# Editing a minibinder against a Bacillus McjB-domain protein

The target is the microcin J25-processing protein McjB C-terminal domain-containing protein from Bacillus, or possibly one domain of it.

Target sequence: MKKRALVKNHEYFTTVHAFVRMMLLNYDFEEAYEKIAIHLFPLYASAKQRGAGLLDIDELHRNGEYLYSLDEDDHLVTSCVSIALTIQSILFSNGSDADLMIGVKKIDDKLFSHAWVQMENGKSIDPNHKNKNLKVLQTYKMSAYAERWVLSLV

Starting minibinder: MGFLEILRRFIEAIRNEVESPENFPEAFEEFHEYVLENGFDEDEDEDDEEYREELEELLDELNEVVREKERKWR

In silico complex, binder last:
């Protein structure tokens, strides 16, 4: 295997990405998303209670770029959905309730779709820079899915 | 328990997920708690070439085991 350039915390991002890929493989997207949100909710709640700050946004971008680069090695298949969901999961686990964004646009009569993350402060994290001029069709927020489950237990 | 051991357990849980479907989420939770307890700033032996080689081999194995699952009919 090619030795890739070491990015700080790449092992963490790679491992979360593997988990996300396995969840998306074993469940429909909505079910996988709900299960991930429920699984991560205790970490989110704990981090939020402690007043944990946001991760370094440059670290999020660099690791997102790293995950995309794995596709370019001819040995991996990686999608924008799984990478965006990975970044969202890491943010959620650290107390940040970002949005997963799904957008589309028409290019030469063909539909282009893309996924990325938008942080609570409005900044976007799109490591492959393809979210320009997209119409947002859907957004997903993990707290909404996890809180619905928690309230149903009462 | 160290990071490499937790990562090995997660890889094995993925490899055997059909037989024990709850194992990989549980192994991931253990991994996740380890990372959060030790912080994102903990670089385990960055200057230890043997450690880094083993880490990269495990990450390659992790990616391969997931890819094998994805290739089935995706």
């Amino acid at each position: 295997m090619k030795k890739r350039a070491l990015v700080k915390n790449h092992e963490y991002f790679t491992t979360v990405h593997a988990f996300v890929r396995m969840m998306l493989l074993n469940y429909d997207f909505e079910e996988a998303y709900e299960k991930i949100a429920i699984h991560l909710f205790p970490l989110y709640a704990s981090a939020k209670q402690r007043g944990a700050g946001l991760l370094d946004i440059d670290e999020l971008h660099r690791n997102g770029e790293y995950l995309y680069s794995l596709d370019e090695d001819d040995h991996l298949v990686t999608s924008c959905v799984s990478i965006a969901l990975t970044i969202q999961s890491i943010l959620f686990s650290n107390g940040s309730d970002a949005d997963l964004m799904i957008g589309v646009k028409k290019i030469d009569d063909k539909l282009f779709s893309h996924a990325w993350v938008q942080m609570e402060n409005g900044k976007s994290i799109d490591p492959n820079h393809k979210n320009k001029n997209l119409k947002v069709l859907q957004t997903y927020k993990m707290s909404a899915y996890a809180e619905r489950w928690v309230l149903s237990l009462v | 328990m160290g990071f490499l051991e937790i990562l090995r357990r997660f890889i094995e849980a993925i490899r055997n997920e059909v037989e024990s479907p709850e194992n990989f989420p549980e192994a991931f939770e253990e991994f996740h708690e380890y990372v959060l307890e030790n912080g994102f700033d903990e670089d385990e032996d960055e200057d230890d070439e043997e450690y880094r080689e083993e880490l990269e081999e495990l990450l390659d194995e992790l990616n391969e085991v997931v890819r094998e699952k994805e290739r089935k009919w995706r």

All structures were computed, and every effect on binding was inferred from those models rather than measured.

## The Phe40 loop and its flanking helices

The first candidate, F40P, was predicted to weaken binding severely. Binder Phe40, in the loop after helix 2, had rested against target Asn9, Tyr12 and Leu55, but the proline variant could not be placed reliably. Proline has a small ring and restricts the backbone, so it may have distorted the loop as well as removing nonpolar surface.

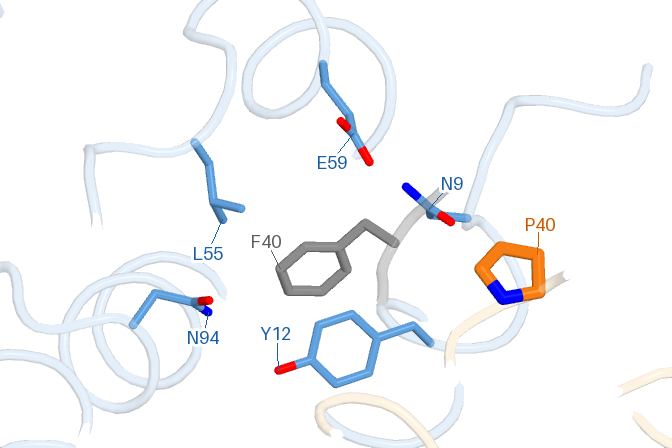
F40P laid onto the earlier design's pose near target Asn9, Tyr12 and Leu55, with the old side chain gray, the new one orange and target residues blue. Here and below, any dashes link polar atoms that lie close in one sampled model; some don't hold up in repeat predictions, and the text doesn't count them.

E17L/F28Y came out far behind the running best, still the starting design, in the prediction. Binder Glu17, in a loop, had leaned on target Met22, while Phe28 in helix 2 had nestled among target Thr15, Val16, Phe19 and His39. No dependable complex emerged. Burying a tyrosine hydroxyl in that largely nonpolar site could be costly, though the two edits were not separated.

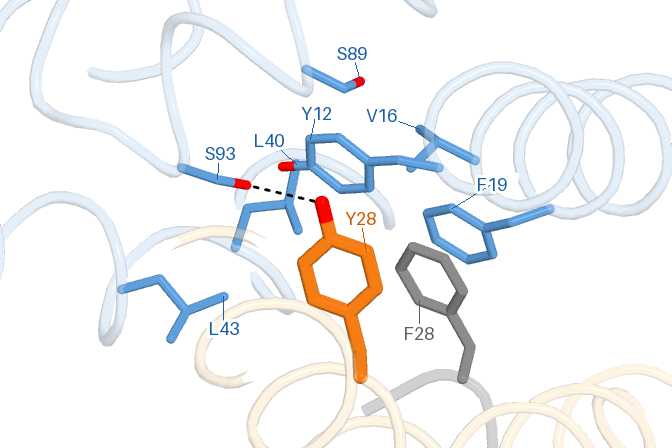
F28Y with target Tyr12, Val16, Phe19 and Leu40.

L55Y was expected to hurt binding badly. Leu55 in binder helix 3 had lain against target Glu11, and with tyrosine the binder's position became uncertain. A long, rigid aromatic side chain may not fit where the branched leucine did.

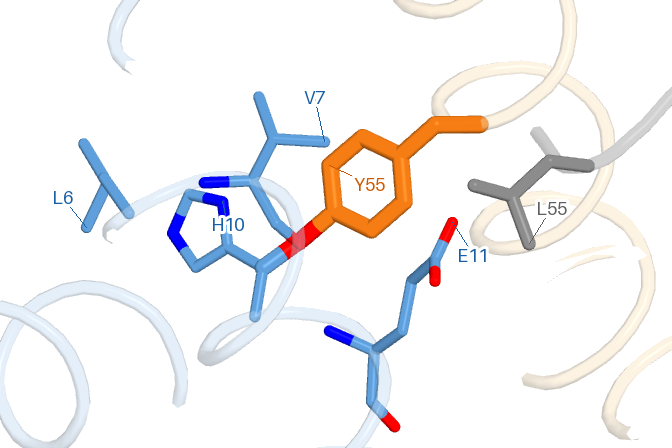
L55Y near target Leu6, Val7, His10 and Glu11.

R52L/L62Q, both in helix 3, was predicted to destabilize the complex greatly. Binder position 52 only grazed the target, at Leu6 before and Lys3 after. Leu62 had covered target Thr14, Thr15 and Ala18; glutamine kept the latter two and hydrogen-bonded to Thr15, but left Thr14. Binder Leu59 also lost Thr14, and binder Glu56 lost its hydrogen bond to target His10. The new polar bond apparently could not make up for looser packing, although neither edit was tested alone.

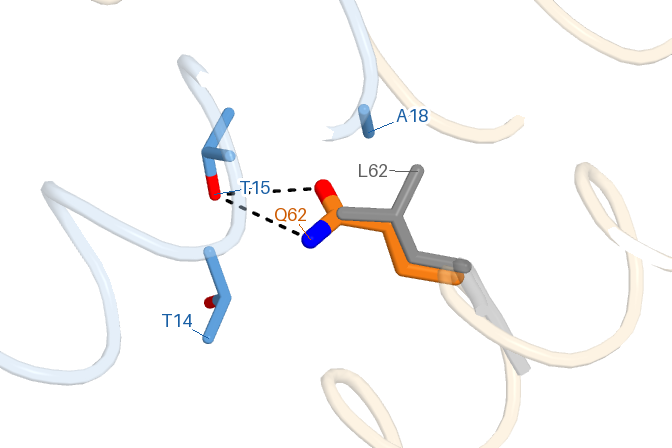
L62Q against target Thr14, Thr15 and Ala18.

L36P came out plainly behind in the prediction. Leu36, late in binder helix 2, had touched target Leu43, whereas proline made no lasting contact. The edit removed a hydrophobic pairing and probably disturbed the helix too, since proline cannot donate a backbone hydrogen bond.

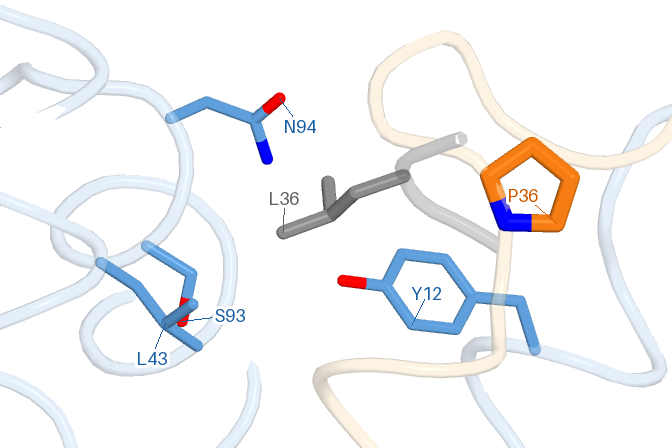
L36P near target Tyr12, Leu43, Ser93 and Asn94.

E56V/N63S was predicted to be highly damaging and left the binding mode unresolved. In binder helix 3, Glu56 had hydrogen-bonded to target His10, and Asn63 to target Arg21. Valine cannot make such a side-chain bond and serine may be too short, so either edit could have contributed.

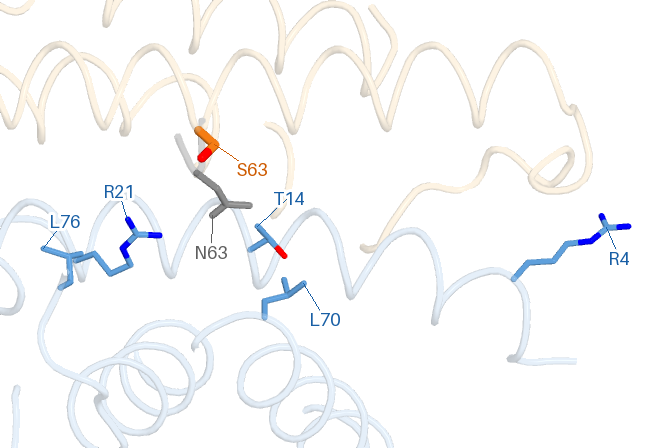
N63S near target Arg4, Thr14 and Arg21.

## The start of helix 2 and the Phe19 patch

P25V was predicted to strengthen binding and became the running best. Pro25, early in binder helix 2, had brushed target Phe19 and His39; valine brushed Phe19 and Met23. Such faint contacts do not explain the gain, which might instead reflect a more regular helix without the proline.

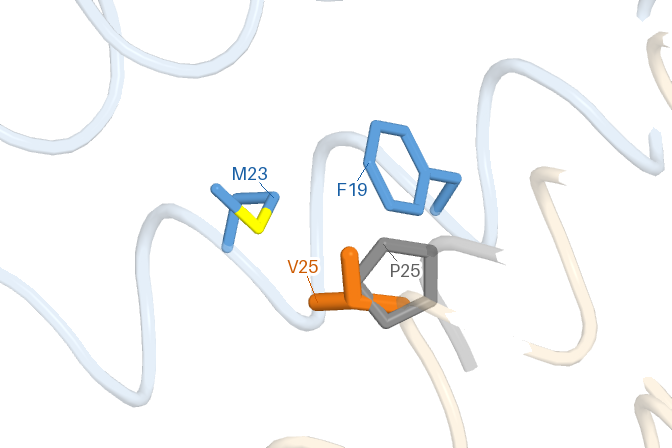
P25V beside target Phe19 and Met23.

Built on that design, F28I/E70Q was expected to hurt severely. It replaced the binder ring seated against target Thr15, Val16, Phe19 and His39, and removed the charge with which binder Glu70, in helix 3, formed a salt bridge to target Arg21. No reliable pose resulted. Isoleucine may have filled the aromatic site poorly, but this pair alone could not assign the loss.

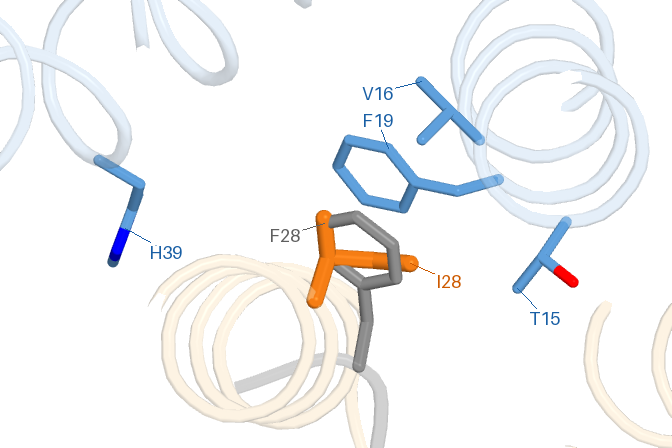
F28I among target Thr15, Val16, Phe19 and His39.

V18P/F24W came out ahead in the prediction, and both edits were carried forward. Binder Val18, in the loop before helix 2, had no persistent contact, while proline lightly met target Met22 and Asn26. Trp24 retained the old phenylalanine's contacts with target Phe19, Met22 and Met23, but not Asn26. Elsewhere, binder Glu70 gained target Leu25 and binder Lys69 left Met22. A broader ring on this hydrophobic patch and a stiffer loop are both plausible explanations.

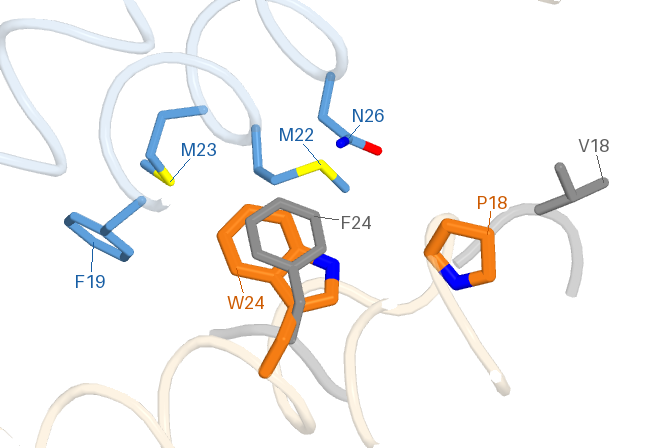
F24W and V18P with target Phe19, Met22, Met23 and Asn26.

## The acidic loop and the length of helix 3

D43E was predicted to be tolerated, with no clear advantage, and was not kept. Neither aspartate nor glutamate at this binder loop position held a steady contact, consistent with an exposed site where a slightly longer acid matters little.

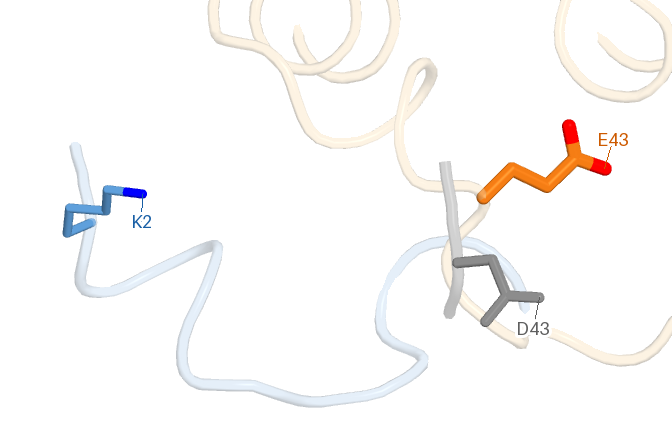
D43E with target Lys2.

L62F/E70Q was predicted to weaken binding sharply, with no convincing placement of the binder. In the running best, Leu62 sat on target Thr15 and Ala18, and Glu70 paired with target Arg21 while touching Leu25. Phenylalanine may have crowded the close approach to those small residues, though the loss of charge again clouded the interpretation.

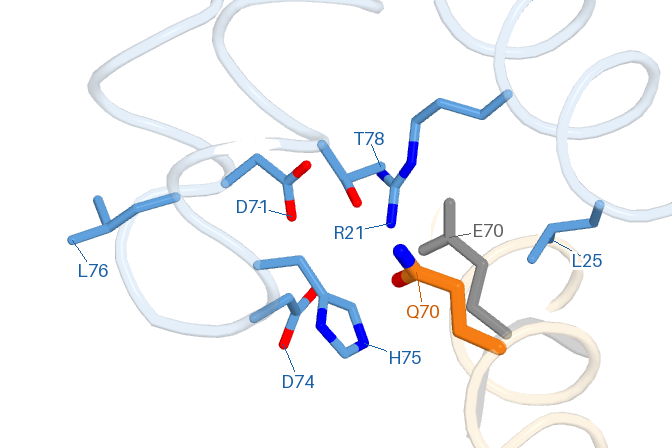
E70Q near target Arg21, Leu25 and Asp74.

N63E came out about level in the prediction, leaving the running best unchanged. The hydrogen bond from binder position 63 to target Arg21 became a salt bridge, while target His39 exchanged binder Phe28 for Val25 as a packing partner. The new ion pair may have gained little because charged groups must shed water to meet.

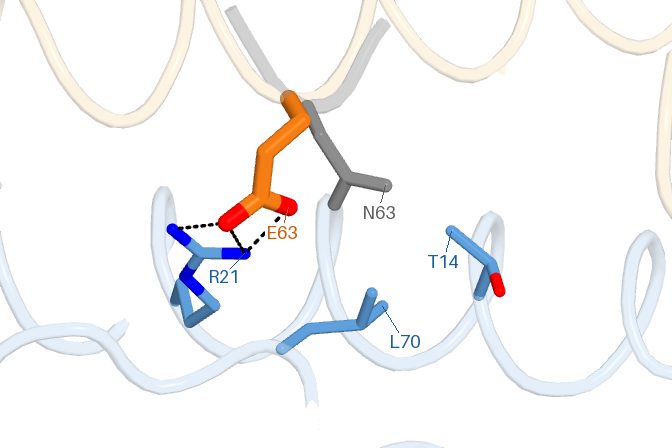
N63E near target Thr14, Arg21 and Leu70.

K69A/W73M, at the end of helix 3, was predicted to stabilize the complex and became the running best. Binder Lys69 had only skimmed target Leu25, whereas alanine settled against target Met22. Met73 preserved the tryptophan's contact with Leu25, and the distant binder Phe40 gained target Leu55 and Asn94. Smaller nonpolar side chains may have let the helix seat better, but neither edit can take the credit alone.

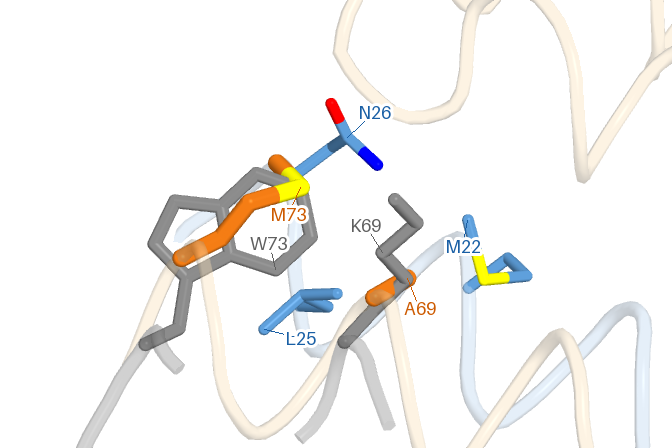
W73M and K69A beside target Met22, Leu25 and Asn26.

## The middle of helix 3 and the connecting loops

D43E/L62Y was predicted to be very damaging, despite new polar contacts. Binder Glu43, previously a free aspartate, formed a salt bridge with target Lys8. Tyr62 hydrogen-bonded to target Thr15 and the backbone of Thr14 and Thr15, but lost leucine's contact with Ala18, and the pose shifted.

Binder Trp24, Val25 and Met73 gained contacts with target Ala18, Phe19 and Met22, respectively. However, binder Phe10 and Ile14 came away from target Phe19 and Met22, and binder Pro18 lost a backbone hydrogen bond to target Asn26. Since D43E alone had been neutral earlier, the bulky tyrosine was the likelier cause.

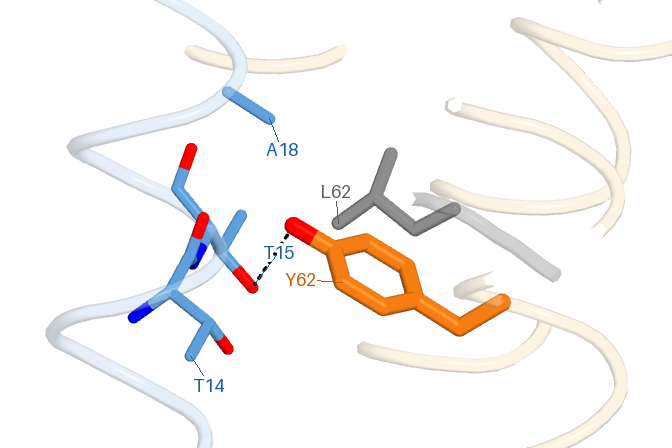
L62Y against target Thr14, Thr15 and Ala18.

F40I/E70Q was predicted to leave binding about the same and was not adopted. Binder Ile40 kept target Tyr12 but traded Leu55 and Asn94 for Asn9 and Glu11. Binder Gln70 stayed on target Leu25 without the salt bridge to Arg21. Unless isoleucine masked a loss, that bridge was dispensable here, which points toward F28I and L62F in the earlier pairs. The result also suggests that position 40 needed no aromatic ring.

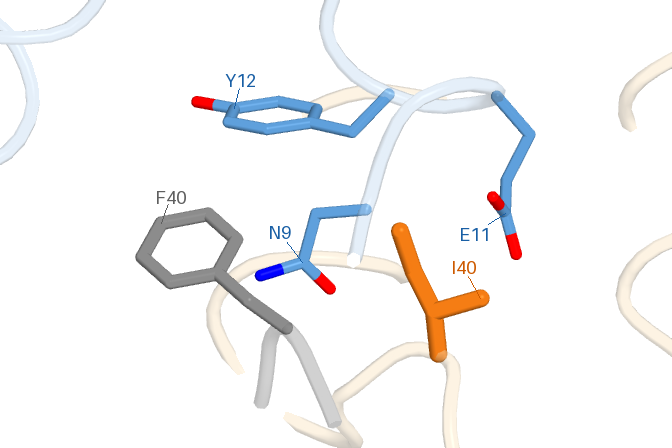
F40I near target Asn9, Glu11 and Tyr12, with the old binder laid onto the new pose.

E19T/E57D made no clear difference in the prediction and was set aside. Binder loop residue 19 grazed target Asn26 before and after, while residue 57 in helix 3 had no stable contact in either form. Binder Phe40 slipped from target Leu55 and Asn94, suggesting that those contacts mattered little.

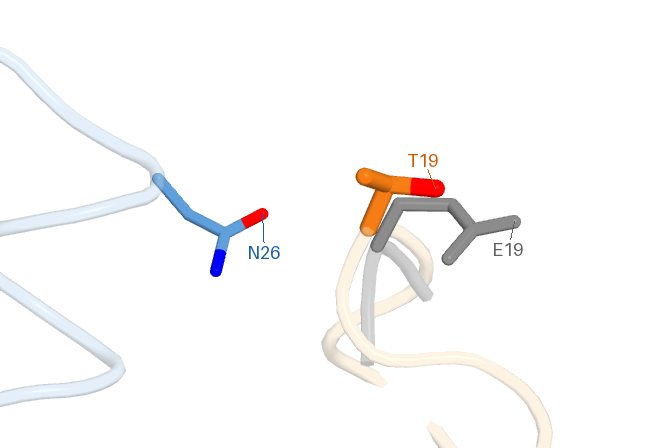
E19T beside target Asn26.

## The interface as a whole

The best design carried V18P/F24W/P25V/K69A/W73M. It came out far ahead of the start in the prediction, with a confidently modelled interface.

Final minibinder: MGFLEILRRFIEAIRNEPESPENWVEAFEEFHEYVLENGFDEDEDEDDEEYREELEELLDELNEVVREAERKMR

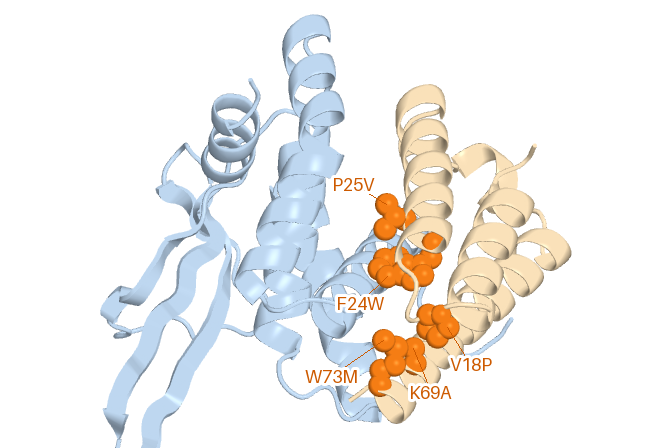
The final complex, with the target pale blue, the binder pale orange and side chains that differ from the start as orange spheres.

The predictions favored nonpolar cover along the target helix running from His10 to Asn26. Binder Phe10, Ile14, Trp24 and Phe28 covered the patch around target Thr15, Phe19, Met22 and Met23, while binder Phe31, His32 and Val35 met target Tyr12. Leucine was favored at binder positions 36, 55 and 62, against target Leu43, Glu11 and the Thr14–Ala18 stretch, respectively. Position 40 accepted phenylalanine or, alongside E70Q, isoleucine.

At the edges, the models favored valine over proline at binder position 25, Pro18 together with Trp24, and Ala69 with Met73 beside target Met22 and Leu25. They supported keeping polar partners for target His10 and Arg21 at binder positions 56 and 63, though an added salt bridge brought no clear gain.

The predictions argued against proline at binder positions 36 and 40 and tyrosine at 55. With less certainty, because those edits came in pairs, they also argued against replacing Phe28 or putting a polar or aromatic side chain at 62, even one that added hydrogen bonds.